Interviewer: The target is a deazaflavin-dependent oxidoreductase from Actinomycetes: MRWFLSTPRRAQRVGRHLLLLHVVGRRSGRELVFPVAYRDGGDGRLLVLTNSPWRVNLRDRPDIAVTLLGRRLAARAQLVEDPDLVAQVYHSLIEQAGYQRAGRRMGIKINVPRTPTHDELTEAARRDGLALVYLDVESGT

The starting nanobody, numbered sequentially, is: DVQLVESGGGLVQPGGSLRLSCAASESIPNIPAMAWYRQGPGEQRELVAVILRRGNTVYADSVKGRFTISRDNAKNMVYLLMSNLRPEDTAVYYCNRLGHSPWGQGTQVTVSS

In silico complex, binder last:
Amino acid sequence: MRWFLSTPRRAQRVGRHLLLLHVVGRRSGRELVFPVAYRDGGDGRLLVLTNSPWRVNLRDRPDIAVTLLGRRLAARAQLVEDPDLVAQVYHSLIEQAGYQRAGRRMGIKINVPRTPTHDELTEAARRDGLALVYLDVESGT
Amino acid sequence: DVQLVESGGGLVQPGGSLRLSCAASESIPNIPAMAWYRQGPGEQRELVAVILRRGNTVYADSVKGRFTISRDNAKNMVYLLMSNLRPEDTAVYYCNRLGHSPWGQGTQVTVSS
């Protein structure tokens, strides 16, 4: 099975919640600043779903900053790249939203008329480089 | 699923004050952030104030210095104290955990000169 993480059109983003991540580039040493969508991670942290290349800058580099409503706050990031763990979270989020609505909420395309199985999600995560980024805002002072 | 119920809205004159309340069905300390949003007639819902799990607060520029978000974790309550209200603060106000569905019904605030 094949499916893709995609960014919805701007009009379809009404009600989406964005913050700015501030991440130091591994190669350049320069600060990268970009918007991300986030959700409740379920454990007191925010959760970002991504397969974008910027995620590699978080490998063993948890100390970052975020900007929310124009205020810069210290944060610690945890990058999760293990396809099995990523699949568990994707499965749970798709179950909660329902497979028919999950695509819009998660920025993905689900091409089966059901929740994908764990194995299907594991293969998609491996194939497409799906990752989770947990953000613990206010930590890492 | 966290159930959120907003209350405390009403009609108030410019310069007046209101305190909005939000009752949550489960423990707020396990939620990374709680927020107030508002939506004026024909407008998109906008983020107004955030209180983070560890207590830091952030505000939209339009309300900074006039609004105060707070919480009472023991009562699972979030509050928005609104002072020096202006006609442009007229909106339906929603409590939410940073835009996650479902949304409550909201509470109407009307500032009328």

Designer: All structures and binding effects here come from computation alone, not measurement.

Interviewer: Does P32I/R54Q reduce predicted binding?

Designer: Yes, greatly, leaving no reliable pose. In the starting binder, CDR1's Pro32 rests against target Asp40, Gly44, Arg45 and Leu46, while CDR2's Arg54 forms a salt bridge with target Asp136. Glutamine lacks that charge, but either substitution could be responsible.

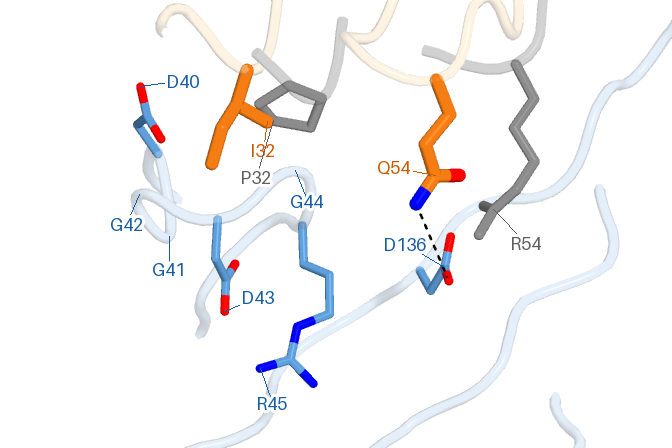
P32I/R54Q near target Asp40, Gly44 and Asp136, with old side chains gray, new ones orange and target residues blue. Throughout, dashed lines are the polar contacts of just the one model drawn; the text goes by what most predictions agree on, which may be fewer bonds.

Interviewer: Does R54N/V58G gain or lose predicted affinity?

Designer: It loses heavily, with no dependable pose. Position 54 again gives up its charge, and glycine removes the CDR2 valine side chain that touches target Leu68, Leu69 and Arg71. Both may matter.

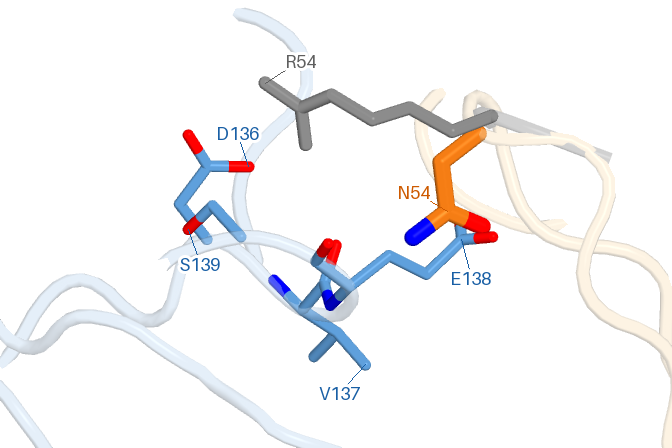
R54N, overlaid on the earlier pose, near target Asp136 and Glu138.

Interviewer: Does L98F/G99R weaken the modelled hold?

Designer: Yes, severely, and the placement becomes uncertain. In CDR3, Leu98 lies against target Tyr38, and Gly99's backbone hydrogen-bonds to target His17. Larger side chains may not fit together here.

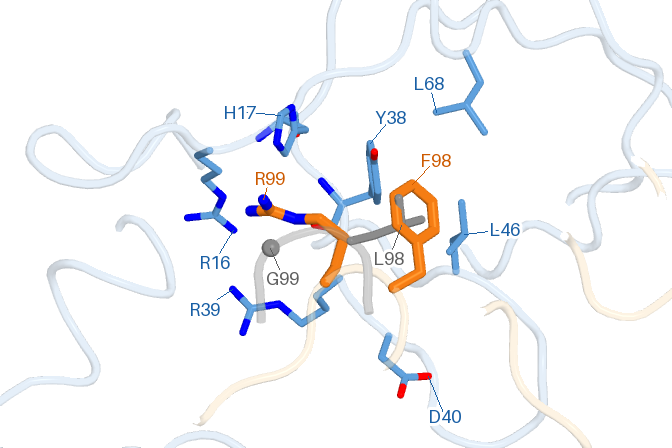
L98F/G99R near target His17 and Tyr38.

Interviewer: Would N56T/S101E bind less well?

Designer: No, it is predicted to bind better and becomes the best design so far. CDR2's position 56 gives up hydrogen bonds to target Arg71 and Glu138. In CDR3, however, a serine that only grazes target Arg105 becomes a glutamate forming a salt bridge with it. That pairing plausibly helps, though neither substitution appears alone.

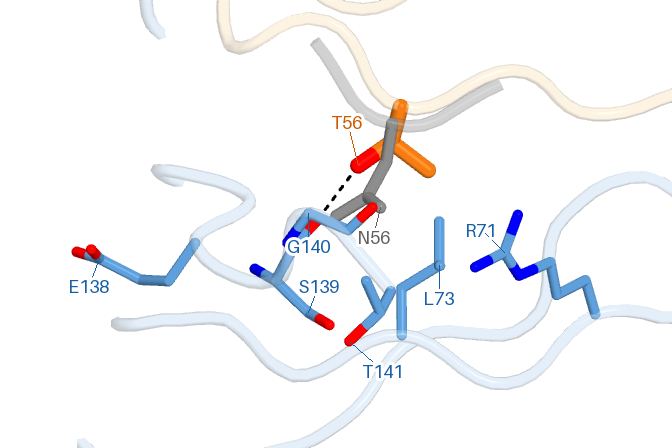
N56T near target Arg71, Leu73 and Glu138.

Interviewer: Does Y59F/E101W bind more tightly than that?

Designer: No, about as tightly in the prediction, so it is set aside. CDR2's position 59 just brushes target Leu69 either way. Trp101 lies against target Arg105, so packing may stand in for the salt bridge.

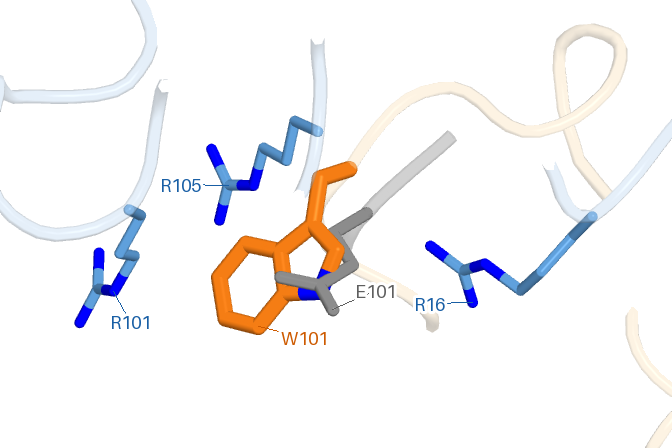
E101W near target Arg105.

Interviewer: Does P32K/V58Y reduce predicted binding?

Designer: Yes, drastically, and no convincing pose emerges. Lysine replaces the compact proline beside target Gly44, and tyrosine replaces the valine against target Leu69 and Arg71. Crowding is possible, but the cause is unresolved.

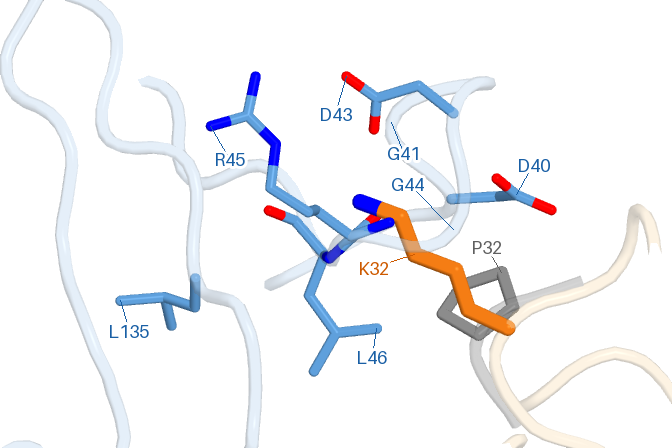
P32K, overlaid on the earlier pose, near target Asp40 and Gly44.

Interviewer: Does N30Y gain or lose affinity?

Designer: Neither; predicted affinity is about the same, and Asn30 stays. This CDR1 position hydrogen-bonds to target Gly44 backbone to backbone, which either residue can do.

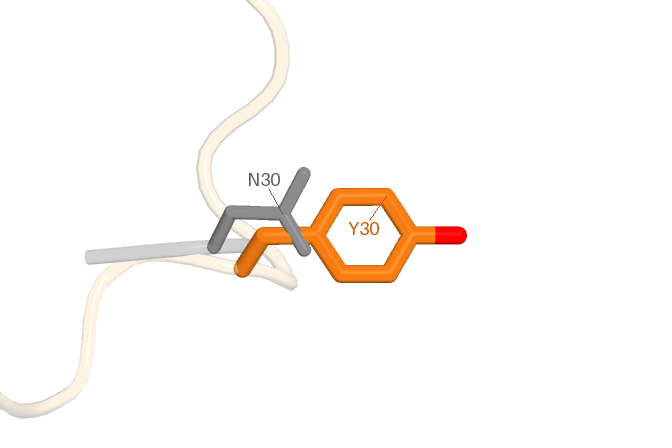
N30Y, with no target residue close enough to draw.

Interviewer: Does P32R loosen the hold?

Designer: No, the modelled hold is firmer, making this the best design so far. Arg32 gives up proline's packing and finds no lasting contact. The binder's Arg53 switches its hydrogen bond from the backbone of target Gly44 to that of Asp43, Leu98 reaches target Asp40, and Asn30 and Val50 lose contacts. These exchanges don't clearly explain the gain.

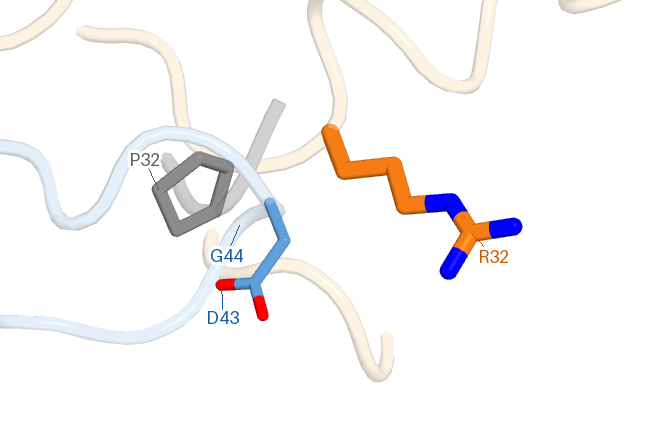
P32R near target Asp43 and Gly44, with the old binder overlaid on the new pose.

Interviewer: Would A33Y/G99A bind less well?

Designer: No, it is expected to bind better, and both substitutions carry forward. CDR1's Ala33 has no stable contact, whereas Tyr33 packs against target Leu46 and Val137 and hydrogen-bonds to Asp136 and the Val137 backbone. Where Gly99 only skims target His17, Ala99 nestles against His17, Tyr38 and Arg39 and makes a backbone hydrogen bond with Asp40. The pose shifts, and the binder's Arg32 gains a salt bridge to target Asp136 as Arg54 loses one. The credit cannot be divided.

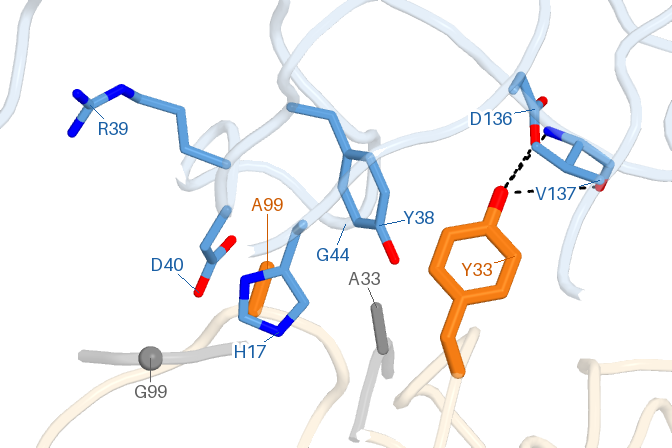
A33Y/G99A near target His17, Tyr38, Asp40, Asp136 and Val137.

Interviewer: Does Y33F bind more tightly than the best design so far?

Designer: No, less tightly by prediction, so Tyr33 stays. Phenylalanine keeps the packing against target Leu46 and Val137 but loses both hydrogen bonds. Only the hydroxyl differs, which suggests it contributes in this setting.

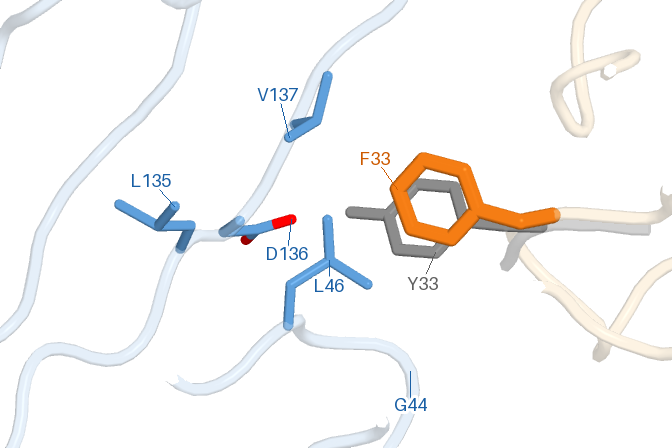
Y33F near target Leu46, Asp136 and Val137.

Interviewer: Does Y33L/R54S reduce binding?

Designer: No, predicted binding roughly holds, though the variant is not adopted. Leu33 retains only the contact with target Leu46, and Glu101 loses its salt bridge. Ser54 hydrogen-bonds to target Glu138, as Arg54's backbone does, and the binder's Val50 regains target Leu68. These may compensate; either way, tyrosine's hydrogen bonds appear replaceable.

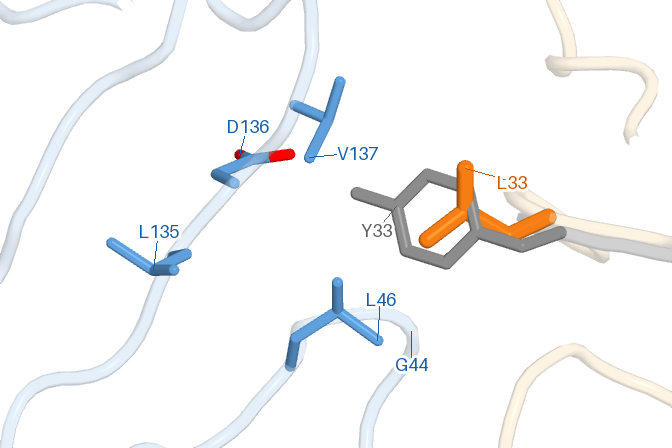
Y33L near target Leu46 and Val137.

Interviewer: Does Y33D/L98I gain or lose affinity?

Designer: It loses predicted affinity and is dropped. Ile98 touches target Tyr38 and Leu46 just as leucine does, but Asp33 loses all of tyrosine's contacts and merely grazes target Gly44. A short acid probably suits neither the hydrophobic patch nor the target's nearby Asp136.

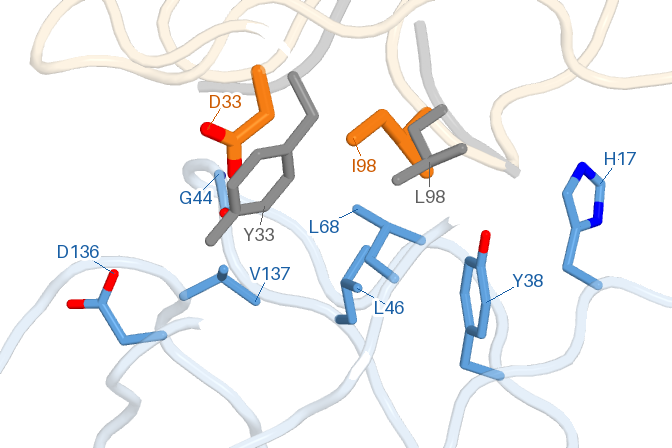
Y33D/L98I near target Tyr38, Gly44, Leu46 and Asp136.

Interviewer: Does Y33K weaken the hold?

Designer: Yes, the computed hold is weaker. Lys33 trades tyrosine's contacts for a hydrogen bond to the backbone of target Gly44. The binder also loses Arg32's salt bridge to Asp136 and Leu52's contact with Val137. Positive charge seems a poor replacement for hydrophobic packing here.

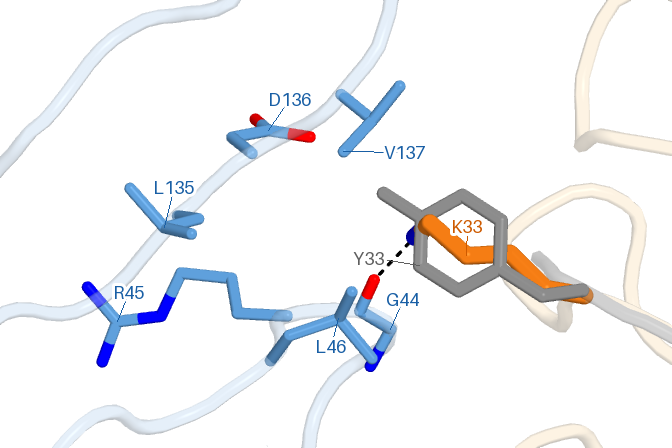
Y33K near target Gly44, Leu46 and Asp136.

Interviewer: Would L52P/G55L bind less well?

Designer: Yes, far less well in the model. In CDR2, Leu52 covers target Val137 and Glu138, while proline scarcely reaches Glu138. Leu55 adds packing there, but the binder's framework Tyr37 loses its hydrogen bond to target His17. Adding a rigid proline and removing a flexible glycine may also strain the loop.

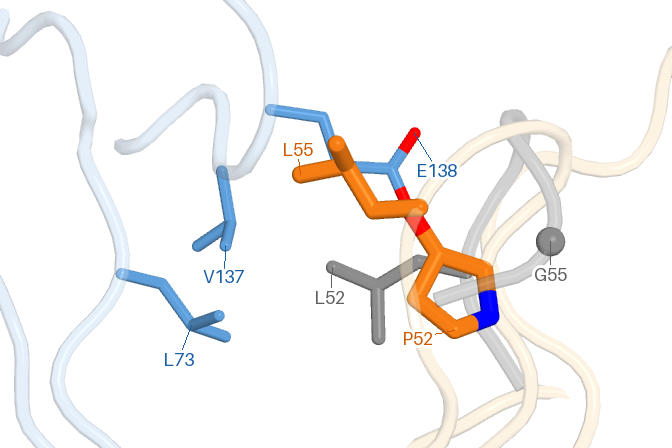
L52P/G55L near target Leu73, Val137 and Glu138.

Interviewer: Does R97H/L98H bind more tightly?

Designer: No, predicted binding is much weaker. CDR3's position 97 has little contact with target Asp40 either way, but His98 abandons leucine's packing against target Tyr38 and Leu46. The pose shifts, taking Tyr33 off target Val137 and breaking Arg32's salt bridge. Losing a hydrophobic anchor is one plausible cause.

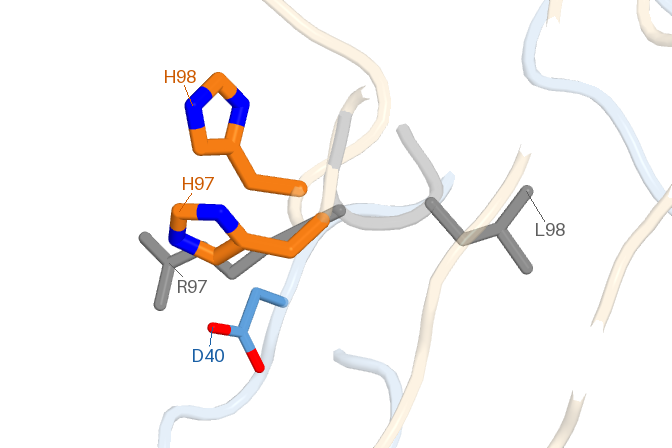
R97H/L98H near target Asp40, with the old binder overlaid on the new pose.

Interviewer: Does G55S/A99P reduce predicted binding?

Designer: Yes, it reduces it. Ser55 loses glycine's faint contact with target Glu138. Pro99 preserves alanine's packing, but the backbone hydrogen bond to target Asp40 disappears, consistent with proline having no amide hydrogen. The binder's Tyr37 also loses its bond to His17, so several losses may contribute.

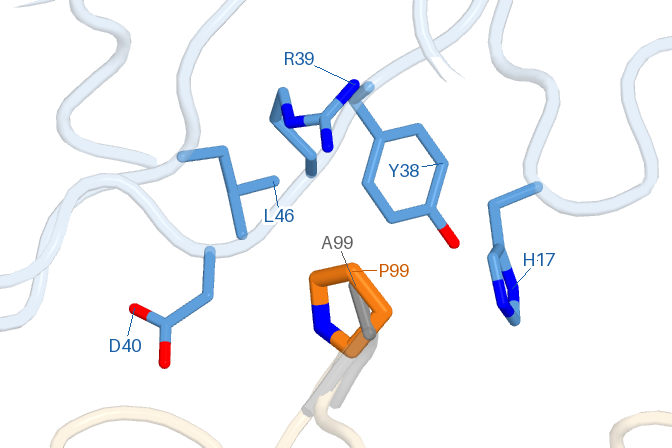
A99P near target His17, Tyr38, Arg39 and Asp40.

Interviewer: Does Y33E/R53K gain or lose affinity?

Designer: It loses predicted affinity. In CDR2, Lys53 preserves arginine's salt bridge to target Asp136. Glu33 hardly touches target Gly44 and Val137, and both Arg32's salt bridge and Tyr37's hydrogen bond go. A charge at position 33 again looks the likelier problem.

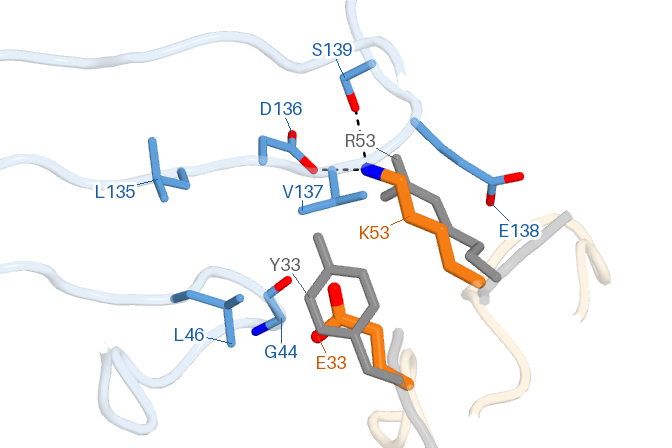
Y33E/R53K near target Gly44, Asp136 and Val137.

Interviewer: Which design is best overall?

Designer: The one carrying P32R/A33Y/N56T/G99A/S101E, which is predicted to bind far better than the start, with a confidently modelled interface: DVQLVESGGGLVQPGGSLRLSCAASESIPNIRYMAWYRQGPGEQRELVAVILRRGTTVYADSVKGRFTISRDNAKNMVYLLMSNLRPEDTAVYYCNRLAHEPWGQGTQVTVSS

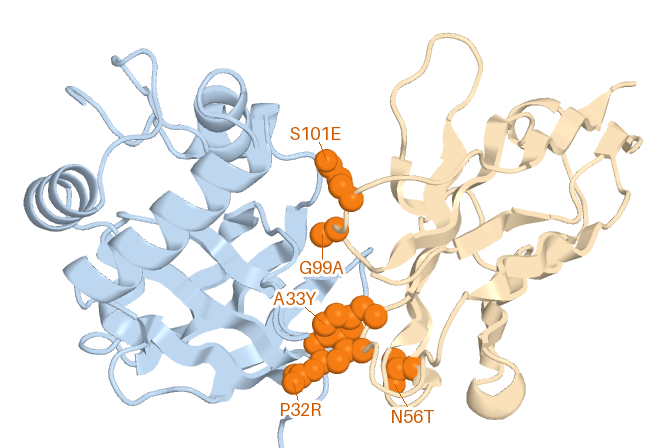
The final complex, with the target pale blue, the binder pale orange and changed side chains as orange spheres.

Interviewer: What does this target want from a binder?

Designer: The predictions favor hydrophobic packing bordered by complementary charges. Binder position 33 suits tyrosine, which covers target Leu46 and Val137 while hydrogen-bonding, although leucine is tolerated alongside Ser54. The binder's Leu52, Val58 and Leu98 pack against target Val137, Leu68/Leu69 and Tyr38/Leu46, respectively, and Tyr37 bonds to target His17.

Positive side chains at binder positions 32 and 53 pair with target Asp136. Position 99 favors a small residue whose backbone can bond to target Asp40, and position 101 accepts glutamate or tryptophan against target Arg105.

The predictions argue against a charge at binder position 33. More tentatively, since these substitutions come in pairs, they discourage proline at 52 or 99, glycine or tyrosine at 58, histidines at 97 and 98, and bulky residues at both 98 and 99.